# Fitting Two Helices to a DUF306 Domain

How do you grip a surface made of flexible methionines, small nonpolar patches, glutamines and bare glycine backbone? A binder has to cover the greasy parts while leaving the polar groups with partners. That is the problem posed by this site on a DUF306 domain-containing protein from Flavobacteriales. None of the binders here has been made or tested, so structures and outcomes alike are predictions.

Here is the target: MKTKYIILIVLFTGLMLSCGSTKTAINPDDKFLGDWSLIAQSTPQGDVPITMTITKNKVGGFAGSLSSMMGDFAMRNLILKAGVISCDFDVQGAIFEFKGVFSNDEFKGETLGPGQSYITNGKRKVD

And here is our starting minibinder, 64 residues long: SLSEEELAKIRAEAFRKIEARMLKKIAERRARGGGSGEDKEEERKDLKRLHFLYKLFNPPPKNQ

In silico complex, binder last:
């Protein structure tokens, strides 16, 4: 009985070391990293250009930002999984929500603010 | 669903908070000796952004 546990412990240790070595797996949502040229449609200011930037943080998670005439905002509570993105951002104390779906190099989504919402579509930024 | 009048009240309240926060930031920068060229440029950017946000939250009424 004790000898069998020694063998199992050695197998566990070897397996754990092997699992640690395989942490190089690529996240399938990594293809959405980079800059995206979006437009919030039909605002009171017309069509508003938005640059969306998606990056990888130091722990391997996603981070992002939205830049427009409203200002430059970090994405908060960002979830990007299976080509679906959702987050919120703070416009001087007013909370906006942003969400959408990636399809290849296209994006279809929505920007939601206090008492207003706008279709927000676009494409991956070329060069 | 909310009426257009209710949505307009929500937008107006949100803008009052935005305006108060942005004007406070401008006043605090000026209180720190905001006469430098960089401080004046930051103020101009903030005022332009505030003007844009005002128009975004206070759209003209639709033609009736």
């Amino acid at each position: 009985m004790k000898t069998k546990y020694i063998i199992l412990i050695v197998l566990f240790t070897g397996l754990m070391l092997s699992c640690g070595s395989t942490k190089t797996a690529i996240n399938p949502d990594d293809k959405f990293l980079g800059d995206w040229s979006l437009i919030a449609q039909s605002t009171p200011q017309g069509d508003v250009p938005i640059t969306m930037t998606i990056t990888k943080n130091k722990v391997g998670g996603f981070a992002g930002s939205l830049s427009s005439m409203m200002g430059d905002f970090a994405m908060r509570n960002l979830i990007l999984k299976a080509g679906v993105i959702s987050c919120d951002f703070d416009v001087q104390g007013a909370i906006f929500e942003f969400k959408g779906v990636f399809s290849n190099d296209e994006f279809k989504g929505e920007t939601l603010g206090p008492g207003q919402s706008y279709i927000t579509n676009g494409k991956r930024k070329v060069d | 669903s909310l009426s257009e009048e209710e949505l307009a009240k929500i937008r107006a309240e949100a803008f009052r908070k935005i305006e108060a926060r942005m004007l406070k930031k401008i006043a605090e920068r000026r209180a720190r000796g905001g006469g430098s060229g960089e401080d004046k440029e930051e103020e101009r950017k903030d005022l332009k952004r505030l003007h844009f946000l005002y128009k975004l939250f206070n759209p003209p009424p639709k033609n009736q």

The binder's first helix runs past the target's Pro114, Gly115 and Gln92. Its second lies across the target's Gln45, Met70 and Phe96, and the loop that follows reaches the target's Pro44. Every mutation is in the binder, and every design is built on the running best and compared with it.

## The two helices and the trailing loop

Let's talk about lysine 48 to arginine, phenylalanine 57 to isoleucine and proline 59 to arginine. Together they are predicted to hurt binding badly, and no reliable complex emerges. Lys48 has no steady contact to lose, but Phe57 rests on the target's Phe96 and Pro114, and Pro59 on its Pro44. Giving up those ring-against-ring contacts is a plausible cause.

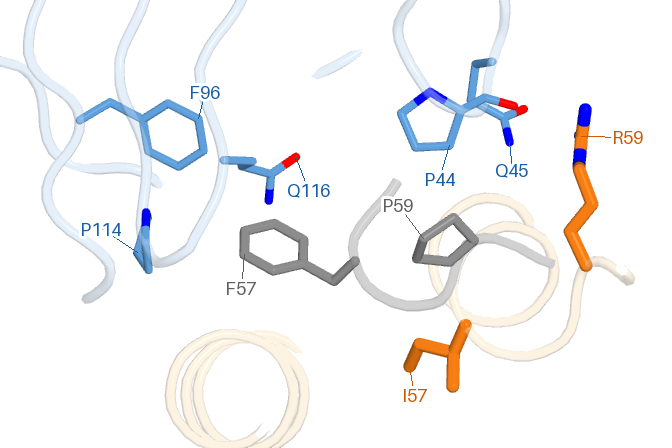
Phenylalanine 57 to isoleucine and proline 59 to arginine, laid onto the earlier pose near the target's Pro44, Phe96 and Pro114, with old side chains gray, new ones orange and target residues blue. Here and below, any dashes link polar atoms that lie close in one sampled model; a bond that most other predictions lack is treated as absent in the text.

Following alanine 14 to serine and glutamate 42 to lysine, the complex shows improved predicted binding. Ser14 touches the target's Pro114 just as alanine does, and position 42 makes no steady contact either way. Elsewhere, the binder's Arg49 gains a hydrogen bond to the target's Met69 backbone, while Ile10 leaves the target's Gly115. These shifts don't single out either mutation, and we carry both forward.

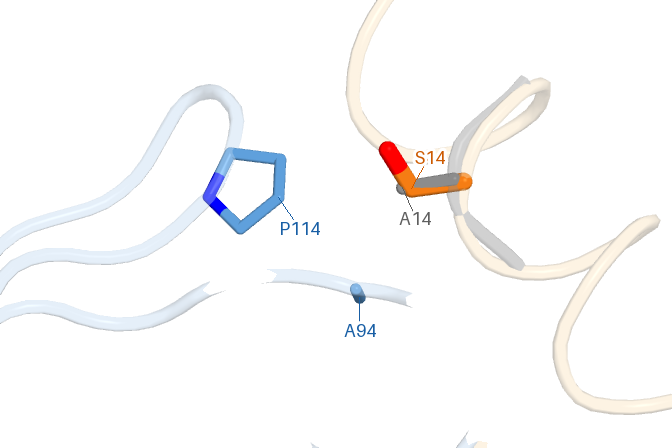
Alanine 14 to serine, beside the target's Ala94 and Pro114.

Now the binder carries lysine 9 to alanine, glutamate 13 to lysine and arginine 21 to asparagine, and it outperforms the running best in predicted binding. Positions 9 and 13 stay clear of the target. Where Arg21 only leans on the target's Gln92, the short amide of Asn21 also hydrogen-bonds to its backbone. The binder's Lys17 picks up the target's Gly93 as well. Better anchoring of this loop may explain the gain, and all three mutations stay.

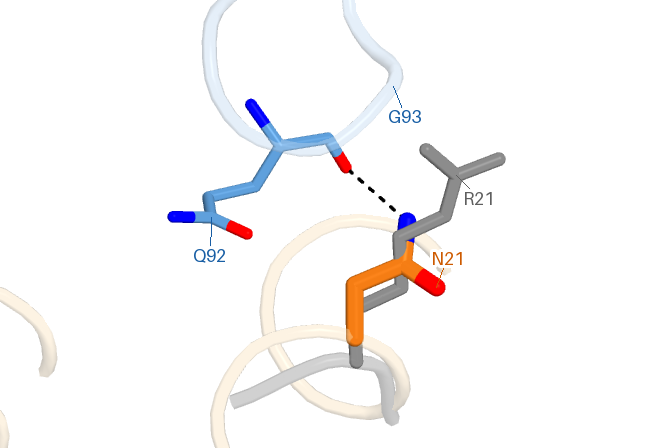
Arginine 21 to asparagine, beside the target's Gln92 and Gly93.

In the presence of isoleucine 10 to valine and arginine 49 to methionine, modelled binding appears greatly diminished. In the running best, Ile10 spans the target's Pro114 and Gly115, and Arg49 forms a salt bridge with its Asp72. The shorter valine reaches only Pro114, and the uncharged methionine settles on the target's Met70. Either loss could matter, and a new hydrogen bond from the binder's Lys25 to the target's Gln92 doesn't make up the difference.

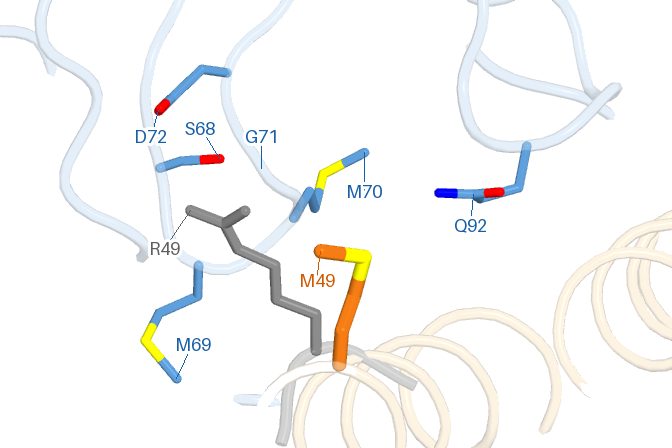
Arginine 49 to methionine, with the target's Met70, Gly71 and Asp72.

## The face over the target's Gln45, Met70 and Phe96

Consider lysine 55 to alanine, leucine 56 to phenylalanine and proline 59 to isoleucine. The prediction is that they hurt binding severely, leaving no dependable pose. The original residues meet the target's Gln45, its Thr43 and Met70, and its Pro44, respectively. Shortening one, enlarging the next and freeing the backbone at the third probably spoils their joint fit.

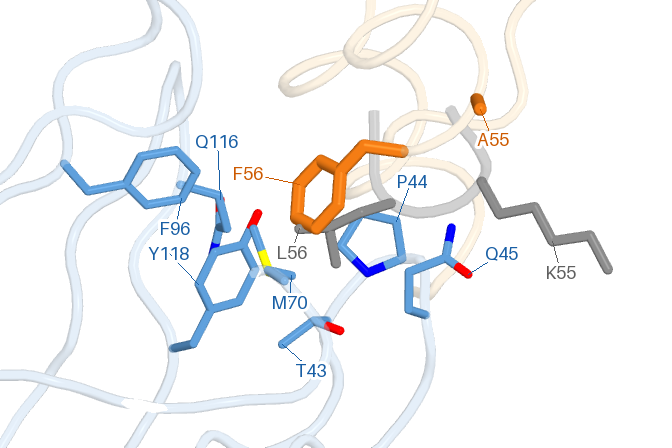
Leucine 56 to phenylalanine and lysine 55 to alanine, near the target's Thr43, Gln45 and Met70.

After leucine 7 to phenylalanine, phenylalanine 52 to lysine and leucine 53 to valine, predicted binding is heavily impaired, and the binder's placement becomes uncertain. Phe52 covers the target's Gln45, Val48, Met69 and Met70, while Leu53 bridges its Met70 and Val91. A charge and a shorter branch look ill suited to this greasy patch, although replacing Leu7, over the target's Gly115, may contribute.

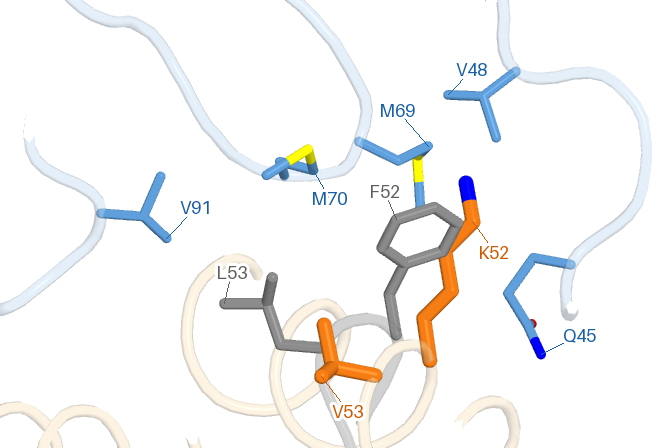
Phenylalanine 52 to lysine and leucine 53 to valine, laid onto the earlier pose near the target's Val48, Met69, Met70 and Val91.

This next design, with isoleucine 10 to valine and phenylalanine 57 to leucine, is expected to underperform the running best by a wide margin. It finds no convincing pose. Both mutations keep nonpolar character but trim the side chain, one over the target's Pro114 and Gly115, the other against its Phe96. Being greasy may not be enough without the right reach and shape.

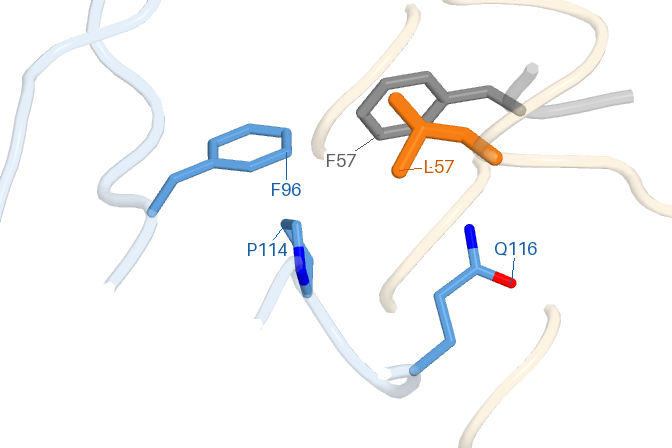
Phenylalanine 57 to leucine, with the target's Phe96, Pro114 and Gln116.

With arginine 49 to asparagine and leucine 56 to phenylalanine, computed binding appears much weaker. Asn49 lies on the target's Met70, and the binder's Lys45 takes over the salt bridge to the target's Asp72. Phe56 keeps the target's Thr43 but trades its Met70 for Gln116 and Tyr118. Since Asp72 still has a partner, the redirected side chain at 56 is a reasonable suspect.

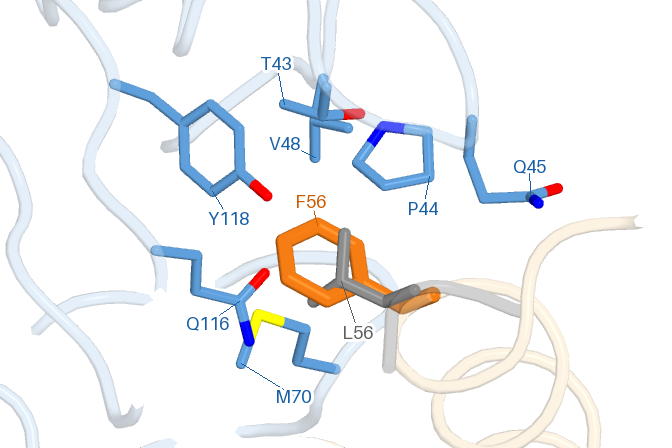
Leucine 56 to phenylalanine, among the target's Thr43, Met70, Gln116 and Tyr118.

Let's turn to leucine 7 to aspartate, leucine 56 to isoleucine and proline 59 to alanine. They do great harm to predicted binding, and no trustworthy arrangement remains. Aspartate puts a charge where leucine covers the target's Gly115, and alanine removes the ring against its Pro44. Isoleucine branches closer to the backbone than leucine, so it may fit the target's Thr43 and Met70 differently.

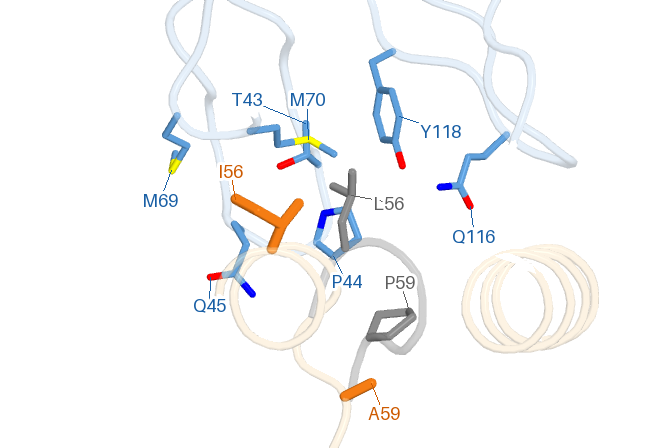
Leucine 56 to isoleucine and proline 59 to alanine, near the target's Thr43, Pro44 and Met70.

Following asparagine 21 to threonine, lysine 55 to isoleucine and phenylalanine 57 to threonine, the model shows sharply impaired binding and cannot settle on a pose. The residues replaced contact the target's Gln92, Gln45 and Phe96, respectively. All the newcomers branch near the backbone, which helices tend to dislike, and threonine offers Phe96 little nonpolar surface.

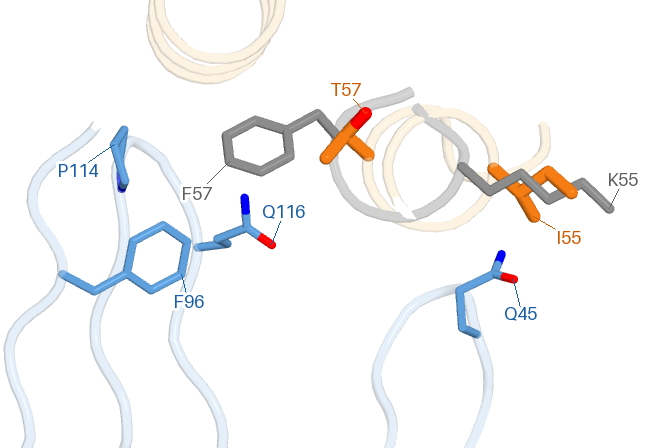
Phenylalanine 57 to threonine and lysine 55 to isoleucine, laid onto the earlier pose near the target's Gln45 and Phe96.

Here the binder carries leucine 7 to tyrosine and leucine 56 to threonine, and falls far short of the running best in predicted binding. Tyr7 still sits on the target's Gly115. Thr56, however, gives up the target's Thr43 and Met70 and merely grazes its Pro44, Gln45 and Tyr118. The binder's Lys48 also loses the target's Met69. That suggests an underfilled space at 56.

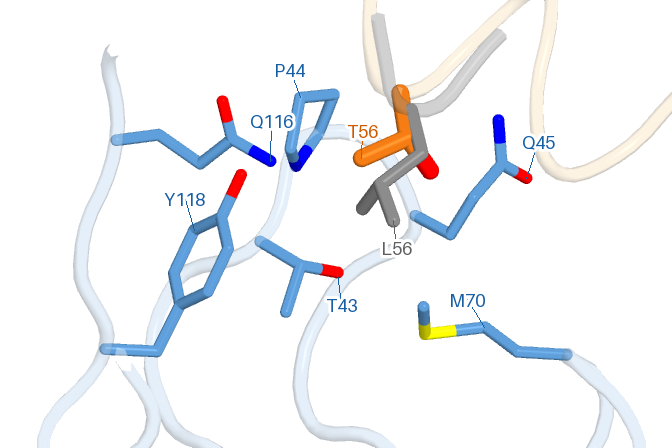
Leucine 56 to threonine, with the target's Thr43, Pro44, Gln45, Met70 and Tyr118.

In the presence of leucine 53 to serine and leucine 56 to glutamate, modelled binding appears drastically reduced, with no credible complex. Both leucines press on the target's Met70. A small hydroxyl and a carboxylate are costly to pull out of water, and a methionine side chain probably offers little in return.

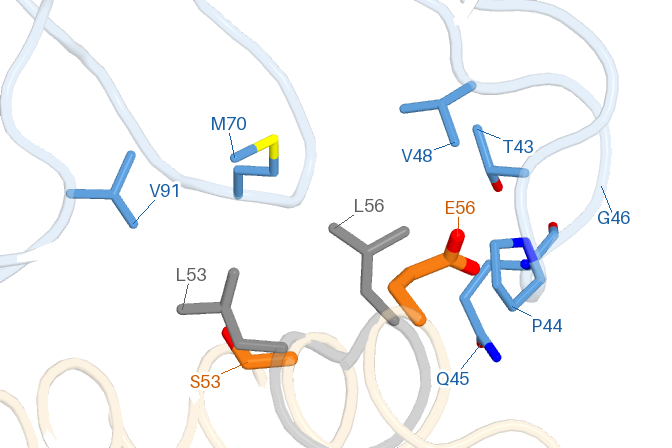
Leucine 56 to glutamate and leucine 53 to serine, laid onto the earlier pose near the target's Thr43, Met70 and Val91.

## Around the target's Asp72 and Gln92

Let's look at isoleucine 18 to leucine, arginine 49 to methionine and leucine 53 to lysine. They are predicted to hurt binding greatly, and the pose becomes unreliable. Leucine reshapes the contact with the target's Gln92 and Ala94, methionine cannot pair with its Asp72, and lysine brings charge to its Met70 and Val91. The last seems the harshest mismatch, though we cannot separate them.

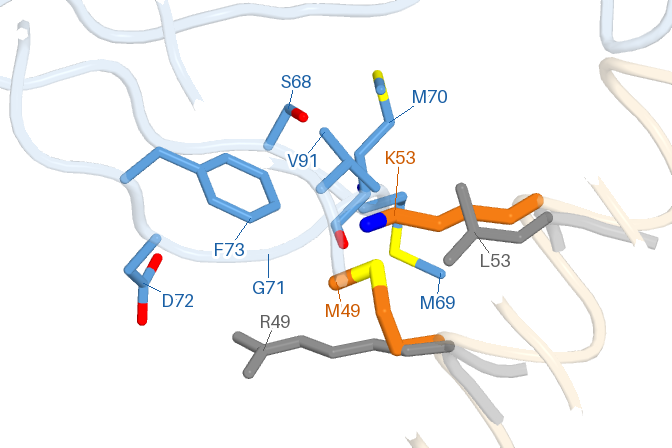
Arginine 49 to methionine and leucine 53 to lysine, laid onto the earlier pose near the target's Met70, Asp72 and Val91.

After arginine 49 to lysine and lysine 55 to arginine, predicted binding is greatly impaired, with no secure placement. Both positions stay positive, one facing the target's Gly71 and Asp72, the other its Gln45. Arginine and lysine differ in reach and hydrogen-bonding geometry, but the contacts don't explain so large a drop.

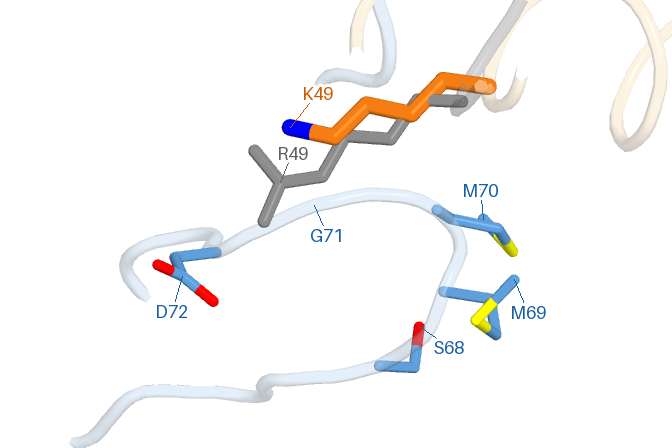
Arginine 49 to lysine, with the target's Gly71 and Asp72.

A binder carrying lysine 17 to asparagine and asparagine 21 to methionine trails the running best badly in predicted binding, and its position is left unresolved. Asn17 may be too short to reach the target's Gly93 as lysine does. Methionine's side chain cannot donate the hydrogen bond that Asn21 makes to the target's Gln92 backbone, so the hold on this loop likely loosens.

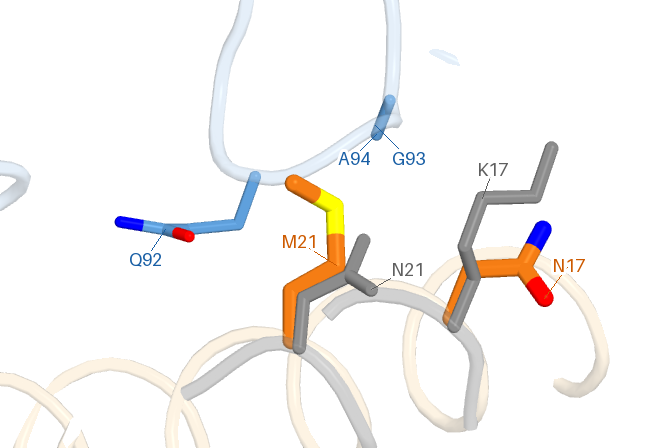
Asparagine 21 to methionine and lysine 17 to asparagine, laid onto the earlier pose near the target's Gln92 and Gly93.

With serine 14 to alanine, phenylalanine 15 to tryptophan and arginine 49 to asparagine, computed binding appears enhanced, and we keep all three. Ala14 stays on the target's Pro114, and neither residue at 15 makes steady contact. Asn49 leaves the target's Gly71 and Asp72, lies against its Met70 and hydrogen-bonds to its Met69 backbone, while the binder's Lys45 pairs with Asp72.

The binder's Lys55 also gains a backbone hydrogen bond with the target's Gln45. Phe57 picks up the target's Gln116 as Arg11 lets go of it, and Leu56 leaves the target's Thr43. No single mutation can claim the gain, but seeing Asn49 tolerated here strengthens the suspicion that Phe56 was the trouble in their earlier pairing.

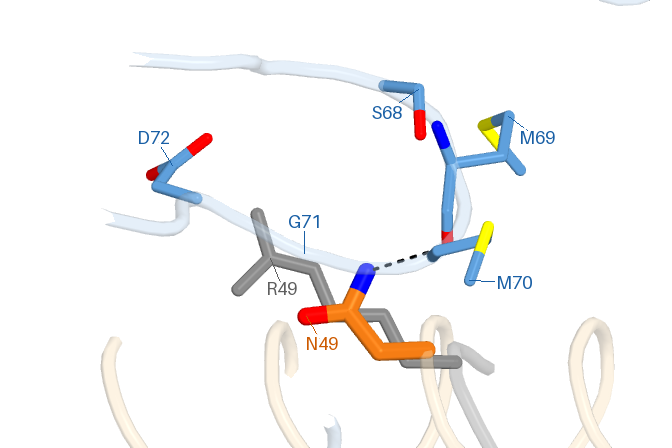
Arginine 49 to asparagine, with the target's Met69, Met70, Gly71 and Asp72.

## Along the target's Pro114 and Met70

Take isoleucine 10 to alanine, leucine 56 to aspartate and proline 59 to glutamate. They cause a steep fall in predicted binding, and no well-defined complex survives. Alanine offers less cover for the target's Pro114 and Gly115, and the acids replace nonpolar partners of its Met70 and Pro44, where they probably find nothing to offset their charge.

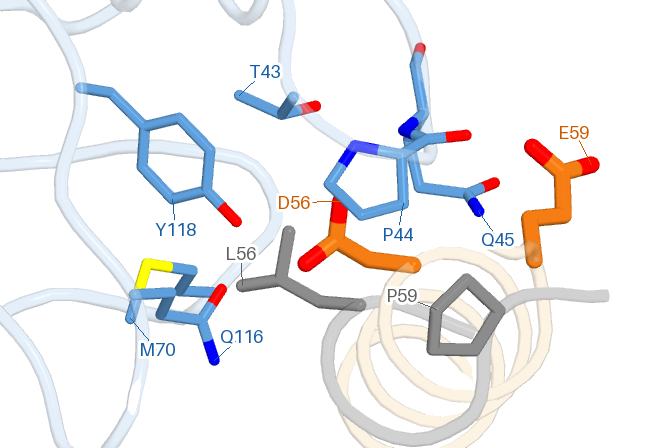
Leucine 56 to aspartate and proline 59 to glutamate, laid onto the earlier pose near the target's Pro44 and Met70.

Following asparagine 21 to arginine and leucine 53 to serine, the model shows severely impaired binding and no clear pose. Reverting position 21 removes the amide bonded to the target's Gln92 backbone, but the starting design docks with arginine there. Suspicion therefore leans toward serine, too small and polar to bridge the target's Met70 and Val91.

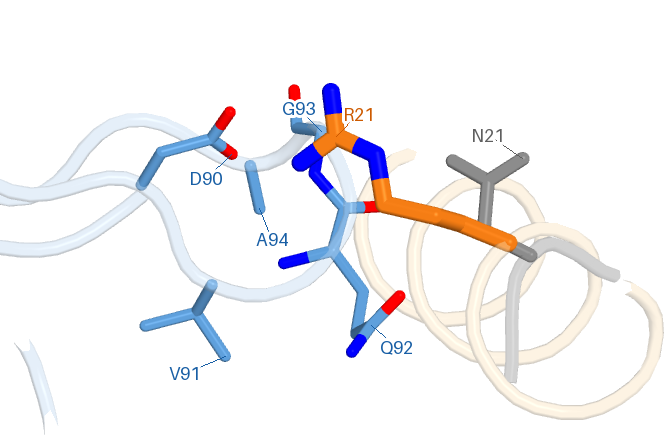
Asparagine 21 to arginine, laid onto the earlier pose near the target's Val91, Gln92 and Gly93.

This binder, with leucine 7 to serine and asparagine 49 to phenylalanine, underperforms the running best in predicted binding. Ser7 still touches the target's Gly115. Phe49 keeps the target's Met70 and adds its Phe73, but loses the hydrogen bond to its Met69. The binder's Lys45, Ile18 and Asn21 also give up the salt bridge to the target's Asp72 and packing on its Val91 and Gln92, respectively. The added aromatic contact apparently doesn't repay these losses.

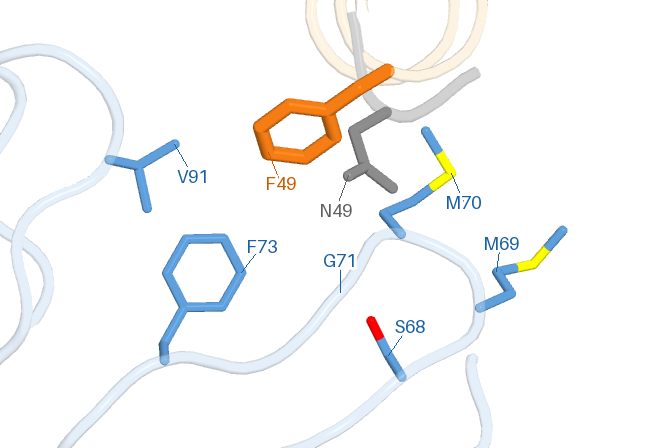
Asparagine 49 to phenylalanine, with the target's Met69, Met70 and Phe73.

## The whole interface

The best design overall is the one that introduces Trp15 together with Asn49. Relative to the start, it also carries Ala9, Lys13, Asn21 and Lys42. It is predicted to bind far better than the start, with a confidently modelled interface.

Here is its sequence: SLSEEELAAIRAKAWRKIEANMLKKIAERRARGGGSGEDKEKERKDLKNLHFLYKLFNPPPKNQ

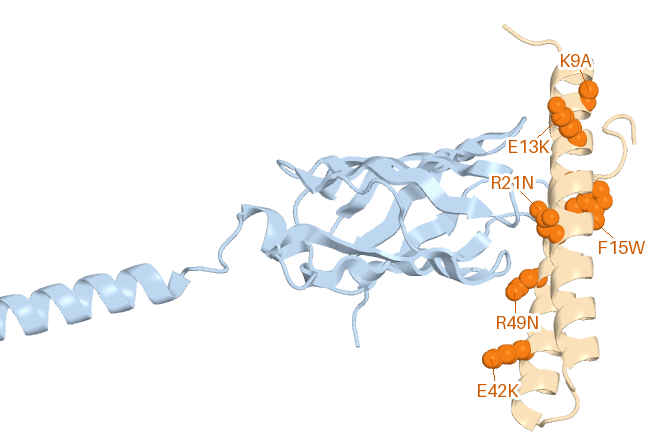
The final complex, with the target pale blue, the binder pale orange and side chains that differ from the start as orange spheres.

So what does this target want? Mutations always come in groups here, so each preference is an inference. The predictions favor a closely fitted nonpolar core on the second helix: Phe52 over the target's Val48, Met69 and Met70, Leu53 between its Met70 and Val91, Leu56 on its Met70, and Phe57 against its Phe96 and Pro114. On either side, they favor keeping Pro59 on the target's Pro44, and Leu7, Ile10, a small residue at 14 and Ile18 along the target's Gly115, Pro114 and Ala94.

Around that core, they favor polar partners: Asn21 and Asn49 for the target's backbone at Gln92 and Met69, Arg11 for its backbone at Gly115, Lys55 beside its Gln45, and a positive side chain, here Lys45, for its Asp72. They argue against charged or small polar residues in the core, against shortening Ile10, and against assuming that one greasy side chain can stand in for another.